# Fitting an antibody Fv to a Spo0A domain

How can antibody loops cover the greasy and aromatic side chains of a helical surface while also satisfying nearby charges and exposed backbone groups? That is the problem posed by this site on a sporulation initiation factor Spo0A domain protein from Thomasclavelia. All structures and binding effects here are computed, not measured.

Target sequence: MNREFSIVILPKDQMIEKNSRDKNIFIMKRLYEIFLSIGAPNHLNGFGYLVSAIKRSCSDIEILTEITKELYPSVAREYSTTSSRVEQSIRHIIKVIWSNGNLVELEKMFGYRAKHRPCNSEFISMVTDRLLSEYKIYNE

Starting Fv: VH: EVQLVESGGGLVQPGGSLRLSCAASGFTFSSYSMNWVRQAPGKGLEWVSWISPSGSTIYYADSVKGRFTISRDNAKNSLSLQMNSLRDEDTAVYYCARGLPVALSGTMDVWGQGTTVTVSS VL: DIQMTQSPSSVSASVGDRVTITCRASQGIGNQLAWYQQKPGKAPKFLIYAAEILESGVPSRFSGSGSGTDFTLTISSLQPEDFATYYCLQNAQFPLTFGGGTKVEIK

This is the structural model for those sequences.
Amino acid sequence: MNREFSIVILPKDQMIEKNSRDKNIFIMKRLYEIFLSIGAPNHLNGFGYLVSAIKRSCSDIEILTEITKELYPSVAREYSTTSSRVEQSIRHIIKVIWSNGNLVELEKMFGYRAKHRPCNSEFISMVTDRLLSEYKIYNE
Amino acid sequence: EVQLVESGGGLVQPGGSLRLSCAASGFTFSSYSMNWVRQAPGKGLEWVSWISPSGSTIYYADSVKGRFTISRDNAKNSLSLQMNSLRDEDTAVYYCARGLPVALSGTMDVWGQGTTVTVSS
Amino acid sequence: DIQMTQSPSSVSASVGDRVTITCRASQGIGNQLAWYQQKPGKAPKFLIYAAEILESGVPSRFSGSGSGTDFTLTISSLQPEDFATYYCLQNAQFPLTFGGGTKVEIK
């Protein structure tokens, strides 16, 4: 069925603390901001697949132990495509980010881990961890 | 203030050509993808073309491929649509629209007022 | 190409009514759906992206939902300024495609 470094801090009295819908909206807005800042090309198929994959990982962190068996198939169903196409498209957009993206923002956001291009699972995990950490801070 | 202003519309005969322009102001034009969208009289919206921020990647609707050419001049903050081999069904109001930078490339957040193209004998 | 089927094509409603508009994609598009409002003689106005996220300045009576193939736009209490034609747009893949529109009219 289907979402606390950061420069963006919302006033505490405007924060939404109890509703899973509010968490999902926070996660999605922040994810789009991260992708903009690192230069993720938003016209590639992998952009949407990554957004879906990271959203699902934020909702159920255990899905990261089942990437091939559960995460990719779930994204593929949502887009009427194949798990193989999802995997390949995500790999491609990550390659483009590290080749043509904003390496300064990548290093700022992910530190040492941004030194080398990550595989799909590493990238999804890094962004998921970042988003959940930011949400925890936002929600405090 | 973010603004998009289209120009270059007019009356043209079938088989003719027109060039539409869109002047952008109030934002860093080179950082945004751009679109052309058209609307025939009494009809719905039809996406026509998209161009990446640098101009390096371009897509067209099948109905206009080979006849229309989208281009941008980032130094002049302008978007263009060269329309050749015009047909009666190309009659429409043509809008330029800015791509939303925080979402997927096809979402359009700012639109111009439109310019009217009429293809008629 | 992804076809977007929008329904109903029109609806007559009164101020204060709840209005629901649907879009169905011919294949899954994730959450890659936007909603636009258009008044006669005017350019479309951007309302919602990513199926459910309201653009800044859009009244909270507007809400969007859905993922995959089935999406809805809801106006919880229709206001006089909401009489317009509404379009959905899928941007999961090129070519981008709009729904056929839903005209919301005064009853």
């Amino acid at each position: 069925m289907n979402r606390e470094f950061s420069i963006v801090i919302l006033p505490k009295d405007q924060m939404i603390e109890k509703n899973s819908r509010d968490k999902n909206i926070f996660i999605m807005k922040r994810l789009y901001e991260i992708f903009l800042s690192i230069g993720a090309p938003n016209h590639l198929n992998g952009f949407g697949y990554l957004v879906s994959a990271i959203k699902r990982s934020c909702s159920d962190i255990e899905i990261l132990t089942e990437i091939t068996k559960e995460l990719y198939p779930s994204v593929a169903r949502e887009y009427s495509t194949t798990s193989s196409r999802v995997e390949q498209s995500i790999r491609h957009i990550i390659k483009v980010i590290w080749s043509n993206g904003n390496l300064v923002e990548l290093e700022k956001m992910f530190g040492y881990r941004a030194k080398h291009r990550p595989c799909n699972s590493e990238f999804i995990s890094m962004v998921t961890d970042r988003l959940l950490s930011e949400y925890k801070i936002y929600n405090e | 203030e973010v603004q998009l202003v289209e120009s270059g519309g007019g009356l043209v005969q079938p088989g003719g050509s027109l060039r539409l322009s869109c002047a952008a102001s109030g934002f860093t034009f080179s950082s945004y993808s751009m679109n052309w969208v058209r609307q025939a009289p009494g009809k719905g919206l039809e996406w026509v073309s998209w161009i990446s921020p640098s101009g390096s990647t371009i897509y067209y609707a099948d109905s206009v491929k080979g006849r229309f050419t989208i281009s941008r001049d980032n130094a002049k903050n302008s978007l263009s649509l060269q329309m050749n081999s015009l047909r009666d069904e190309d009659t429409a109001v043509y809008y330029c629209a800015r791509g939303l930078p925080v979402a997927l490339s096809g979402t359009m957040d700012v639109w111009g007022q439109g310019t009217t193209v009429t293809v008629s004998s | 190409d992804i076809q977007m089927t929008q329904s109903p094509s029109s609806v007559s409603a009164s101020v204060g009514d709840r209005v629901t508009i649907t879009c169905r994609a011919s294949q899954g598009i994730g959450n890659q759906l936007a909603w636009y409002q258009q008044k006669p003689g005017k350019a479309p106005k951007f309302l919602i992206y990513a199926a459910e996220i309201l653009e800044s300045g859009v009244p909270s009576r507007f809400s969007g939902s859905g993922s995959g193939t089935d999406f809805t736009l809801t106006i919880s209490s229709l206001q006089p300024e909401d009489f317009a034609t509404y379009y959905c747009l899928q941007n999961a893949q090129f070519p981008l495609t709009f729904g056929g529109g839903t005209k919301v009219e005064i009853k």

Numbering runs sequentially along each chain. Each step compares a variant with the running best, initially the starting Fv.

## Step 1: light-chain E52I

Q: Light-chain Glu52, in CDR-L2, grazes target Arg21, Ile25 and Lys55. What does E52I do to complex formation?

A: It is predicted to leave complex formation about the same, so the running best stands. Ile52 rests against target Ile25 and Met28, and light-chain Ile53 also reaches Met28. The added nonpolar contact may only offset the loss of a charge near basic residues.

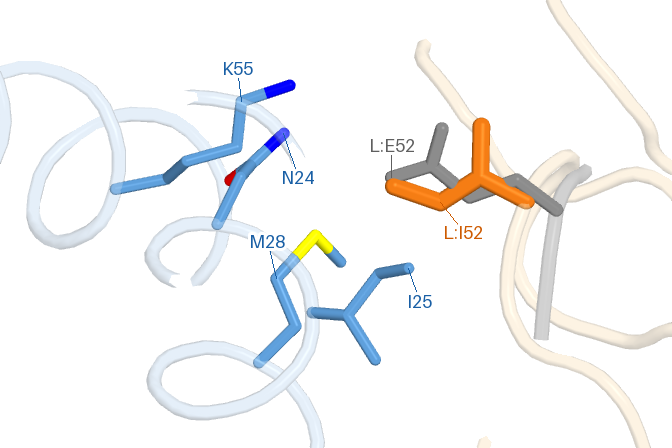
Light-chain E52I, with the old side chain gray, the new one orange, and target Asn24, Ile25, Met28 and Lys55 blue. The close-ups each come from a single predicted structure, whose polar contacts are dashed; the text goes by what most predictions agree on, which may be fewer bonds.

## Step 2: light-chain G30M

Q: Light-chain Gly30, in CDR-L1, shares a backbone-to-backbone hydrogen bond with target Glu78. Is G30M good or bad for binding?

A: Very bad, by prediction, and it is discarded. No reliable bound arrangement emerges. Such a close backbone approach may leave no room for a large side chain.

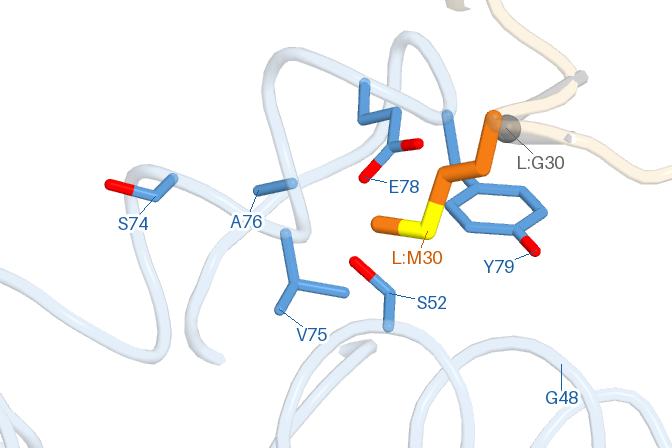
Light-chain G30M overlaid on the earlier pose, near target Gly48, Ser52, Glu78 and Tyr79.

## Step 3: light-chain G30L/A92W

Q: Light-chain Gly30 bonds to target Glu78, while light-chain Ala92, in CDR-L3, brushes target Asn45 and Tyr79. Would you keep G30L/A92W or drop it?

A: Drop it; predicted binding suffers greatly. The Fv cannot be placed with confidence. Crowding at position 30 would fit step 2, although the bulky tryptophan could also contribute.

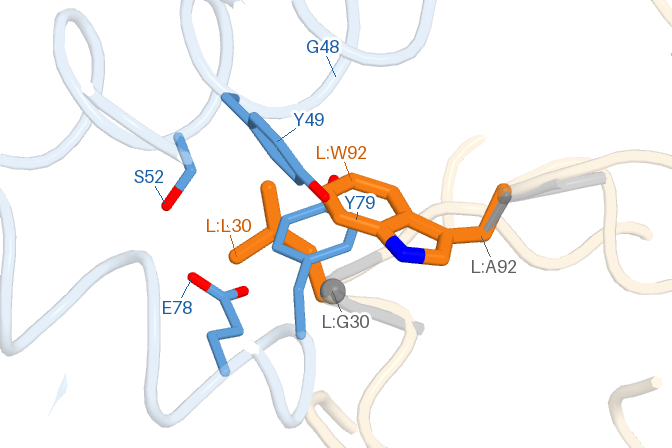
Light-chain G30L/A92W overlaid on the earlier pose, near target Gly48, Glu78 and Tyr79.

## Step 4: heavy-chain Y59L

Q: Heavy-chain Tyr59, in CDR-H2, lightly contacts target His43. Evaluate the effect of Y59L on affinity.

A: Computed affinity decreases sharply, so Tyr59 stays. The modelled complex is uncertain, and so faint a contact does not explain the loss. The ring may support neighbouring antibody residues.

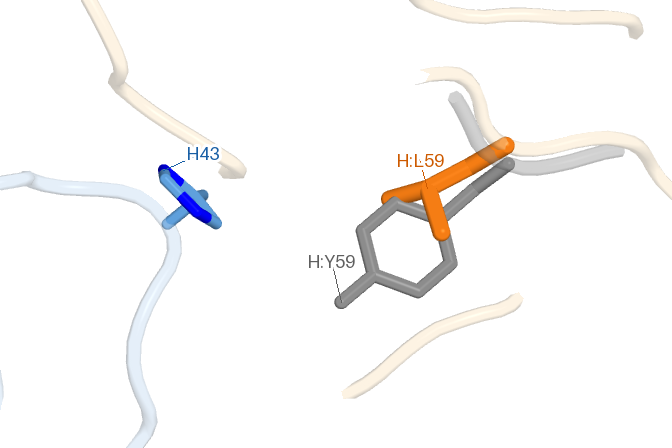
Heavy-chain Y59L overlaid on the earlier pose, beside target His43.

## Step 5: heavy-chain V102T

Q: Heavy-chain Val102, in CDR-H3, skims target Tyr32 and Leu36. Should I expect V102T to boost binding?

A: Yes, a large boost is predicted, and this becomes the running best. Thr102 skims the same residues, so contacts leave the gain unexplained. Swapping a methyl for a hydroxyl preserves the branched shape and perhaps suits a partly exposed position.

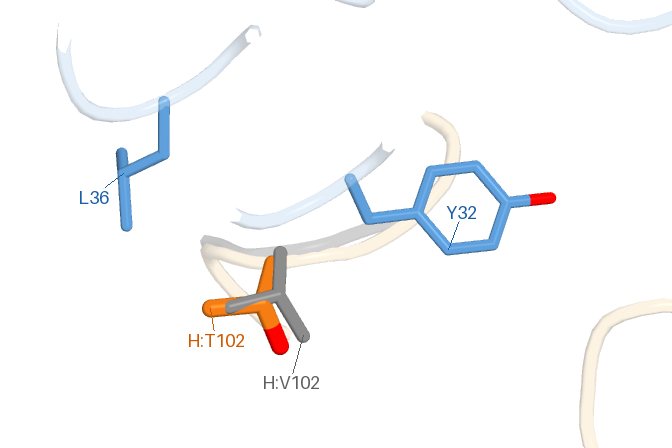
Heavy-chain V102T beside target Tyr32 and Leu36.

## Step 6: light-chain I29L/Y49E

Q: Light-chain Ile29, in CDR-L1, bonds backbone to backbone with target Glu78, and light-chain framework residue Tyr49 lies against target Tyr32. Predict the outcome of I29L/Y49E on complex formation.

A: Complex formation is predicted to be strongly disfavoured, and neither mutation is kept. No dependable pose results. Glutamate may be a poor substitute for aromatic packing, or leucine may reshape the loop; their effects cannot be separated.

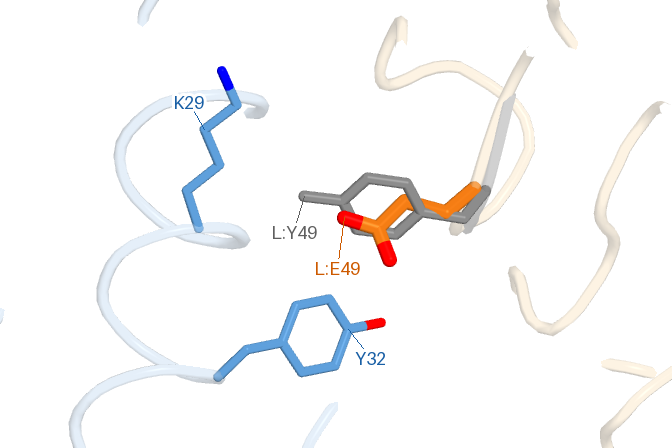
Light-chain Y49E overlaid on the earlier pose, near target Lys29 and Tyr32.

## Step 7: heavy-chain P101I/light-chain Y49V

Q: Heavy-chain Pro101, in CDR-H3, grazes target Leu36 and Asn42, while light-chain Tyr49 meets target Tyr32. Good or bad for binding: P101I/Y49V?

A: Bad, by a wide predicted margin, so the running best holds. The binding geometry is unresolved. Losing the tyrosine ring is a plausible cause shared with step 6, but removing proline could also loosen CDR-H3.

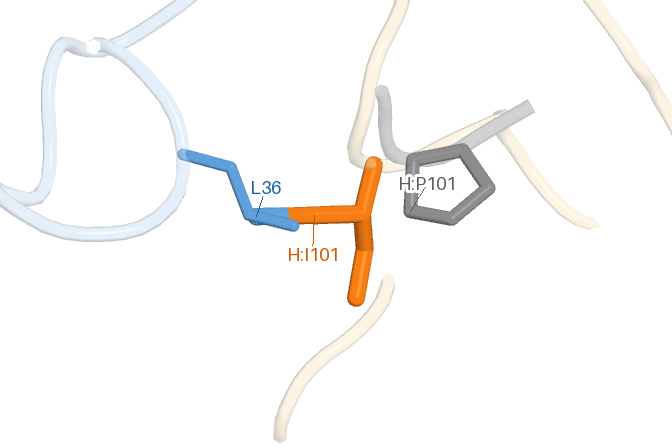
Heavy-chain P101I beside target Leu36.

## Step 8: light-chain E52M

Q: In the running best, light-chain Glu52 just reaches target Asn24 and Lys55. Would you keep E52M or drop it?

A: Drop it; modelled binding suffers. Met52 leans on target Arg21. That contact may repay the lost negative charge less well than isoleucine's nonpolar packing does in step 1.

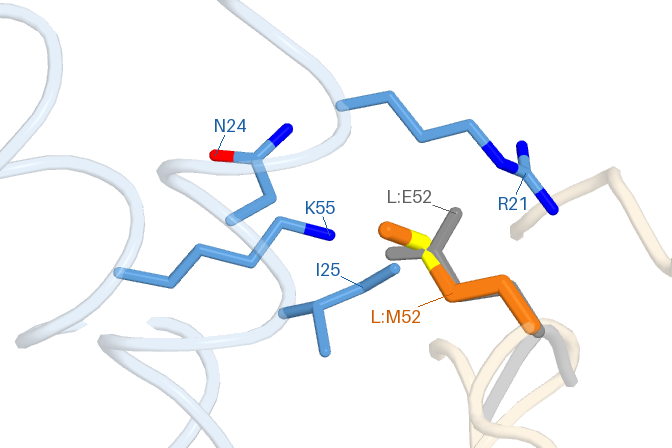
Light-chain E52M among target Arg21, Asn24, Ile25 and Lys55.

## Step 9: light-chain I53G

Q: Light-chain Ile53, in CDR-L2, rests against target Lys29. Evaluate the effect of I53G on affinity.

A: Predicted affinity falls steeply, so Ile53 stays. The variant has no trustworthy placement. Glycine probably forfeits packing against the lysine's hydrocarbon stem and may make the loop more flexible.

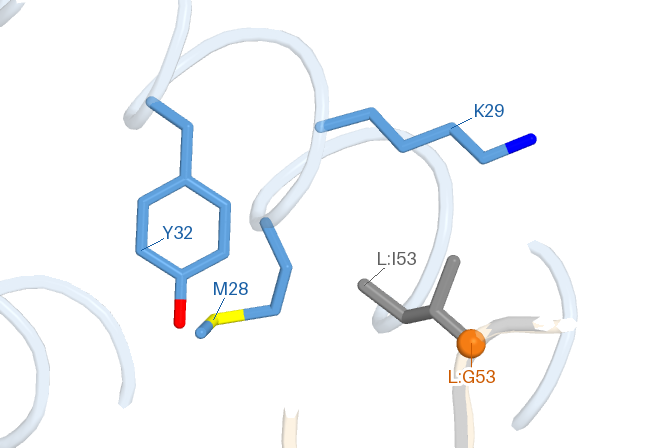
Light-chain I53G overlaid on the earlier pose, near target Met28, Lys29 and Tyr32.

## Step 10: heavy-chain L104A

Q: Heavy-chain Leu104, in CDR-H3, presses against target Tyr32 and Phe47. Should I expect L104A to boost binding?

A: Yes, a boost is predicted, and L104A joins V102T in the running best. Ala104 keeps the Phe47 contact but loses Tyr32. Heavy-chain Ser105 gains a hydrogen bond to the backbone of target Asn42, while light-chain Glu52 meets target Ile25 and forms a salt bridge with Lys55. Light-chain Gln32 stops packing against target Tyr79. The smaller side chain may let the Fv settle into better polar contacts.

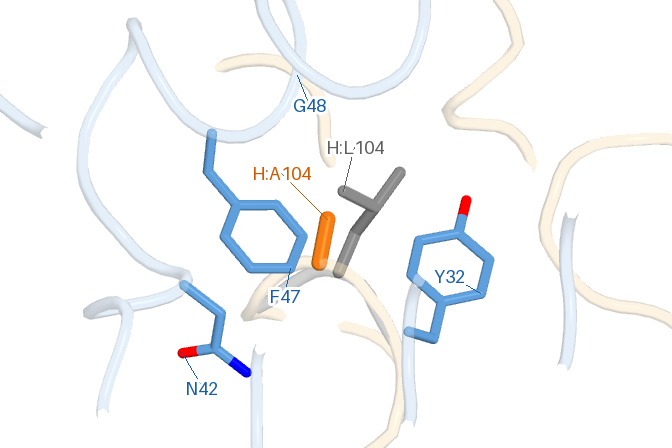
Heavy-chain L104A among target Tyr32, Asn42, Phe47 and Gly48.

## Step 11: heavy-chain A104T/light-chain N31F

Q: Heavy-chain Ala104 contacts target Phe47, and light-chain Asn31, in CDR-L1, brushes target Met28, Tyr32, Val51, Glu78 and Tyr79. Predict the outcome of A104T/N31F on complex formation.

A: Complex formation is predicted to be favoured, and both mutations enter the running best. Thr104 stays against Phe47, while Phe31 lies against target Ser52 and Lys55. The ring may fill space that asparagine leaves open, but neither mutation is tested alone, so the credit cannot be assigned.

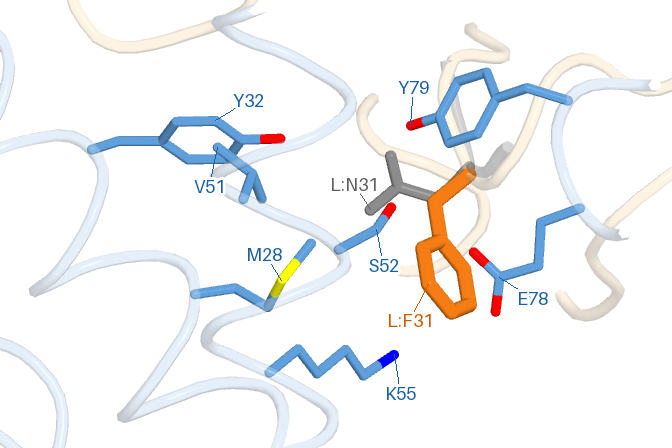
Light-chain N31F among target Met28, Tyr32, Ser52, Lys55 and Tyr79.

## Step 12: heavy-chain Y59N/light-chain A50G

Q: Heavy-chain Tyr59 grazes target His43, and light-chain Ala50, in CDR-L2, sits against target Tyr32. Good or bad for binding: Y59N/A50G?

A: Very bad, as computed, and both are discarded. Asn59 makes no consistent contact, and Gly50 only skims target Met28 and Tyr32. Light-chain Ile53 now meets target Tyr32, and the backbone of light-chain Gly64 hydrogen-bonds to target Arg21. Losing the ring may hurt, as in step 4, and so may losing alanine's methyl.

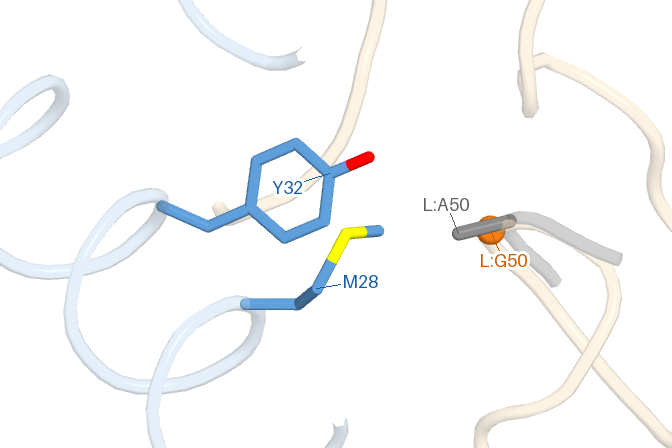
Light-chain A50G beside target Met28 and Tyr32.

## Step 13: light-chain G28S/I29K

Q: In CDR-L1, the backbones of light-chain Gly28 and Ile29 hydrogen-bond to target Ser80 and Glu78, respectively. Would you keep G28S/I29K or drop it?

A: Drop it; binding is expected to suffer severely. No convincing complex emerges. Either restricting the flexible glycine position or replacing isoleucine with a charged residue could distort the backbone that makes these bonds.

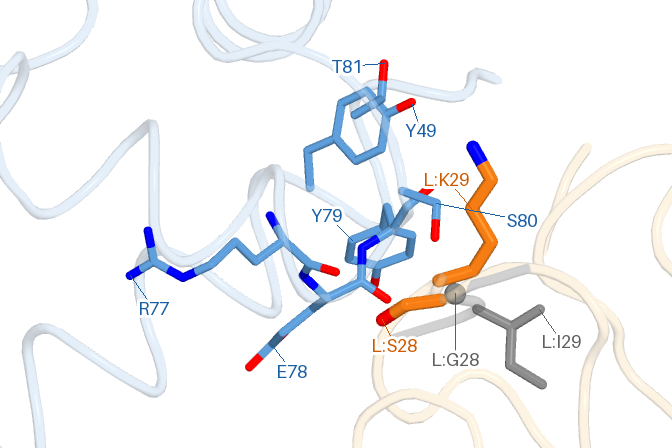
Light-chain G28S/I29K overlaid on the earlier pose, near target Arg77, Glu78, Tyr79 and Ser80.

## Step 14: light-chain I53V

Q: Light-chain Ile53 still lies against target Lys29. Evaluate the effect of I53V on affinity.

A: Predicted affinity decreases, so isoleucine is retained. Val53 keeps the Lys29 contact but probably covers less surface, consistent with the larger loss for glycine.

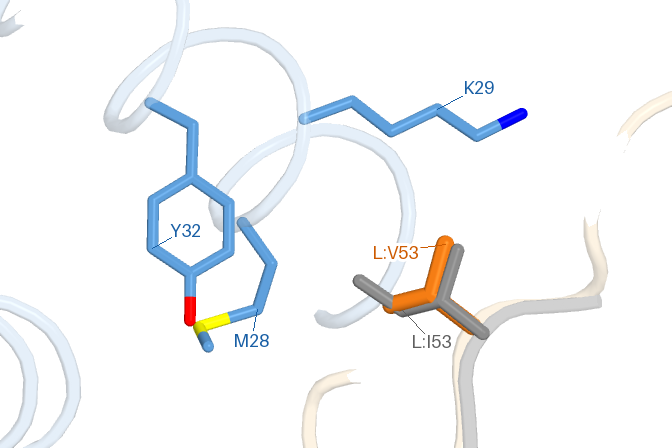
Light-chain I53V beside target Met28, Lys29 and Tyr32.

## The overall best

The step 11 variant ranks highest, with predicted binding far better than the start. Relative to that Fv, it carries heavy-chain V102T/L104T and light-chain N31F.

Final Fv: VH: EVQLVESGGGLVQPGGSLRLSCAASGFTFSSYSMNWVRQAPGKGLEWVSWISPSGSTIYYADSVKGRFTISRDNAKNSLSLQMNSLRDEDTAVYYCARGLPTATSGTMDVWGQGTTVTVSS VL: DIQMTQSPSSVSASVGDRVTITCRASQGIGFQLAWYQQKPGKAPKFLIYAAEILESGVPSRFSGSGSGTDFTLTISSLQPEDFATYYCLQNAQFPLTFGGGTKVEIK

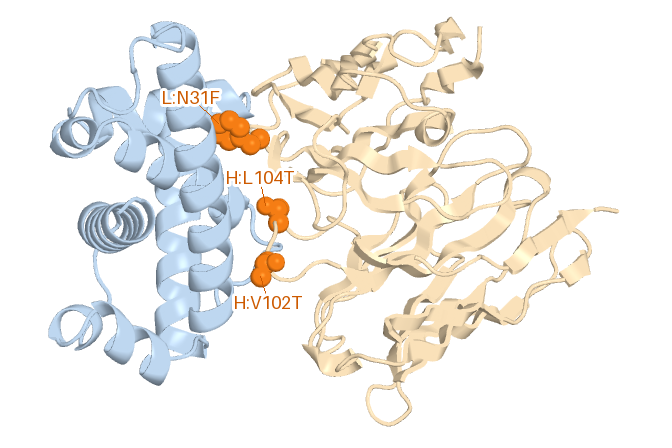
The final complex, with the target pale blue, the binder pale orange and side chains that differ from the start as orange spheres.

## What this target wants

In the heavy chain, the predictions favour threonine at 102, beside target Leu36, and a compact alanine or threonine at 104, against target Phe47. Heavy-chain Ala103 and Ser105 hydrogen-bond to target Asn42, while heavy-chain Trp50 covers target His43.

In the light chain, they favour retaining Gly28, Ile29 and Gly30, whose backbones engage target Ser80 and Glu78. Light-chain Gln32 bonds to target Tyr79, and light-chain Tyr49 and Ala50 pack against target Tyr32. Target Lys29 is best served by a full isoleucine at light-chain 53. Target Lys55 pairs with the acidic light-chain Glu52 and meets the aromatic light-chain Phe31, though that ring is tested only alongside heavy-chain Thr104.

The predictions argue against bulk at light-chain 30, methionine at light-chain 52, shortening light-chain Ile53 and replacing heavy-chain Tyr59. Changes to light-chain Gly28, Ile29, Tyr49, Ala50 or Ala92, or to heavy-chain Pro101, also look risky, although that evidence comes only from paired mutations.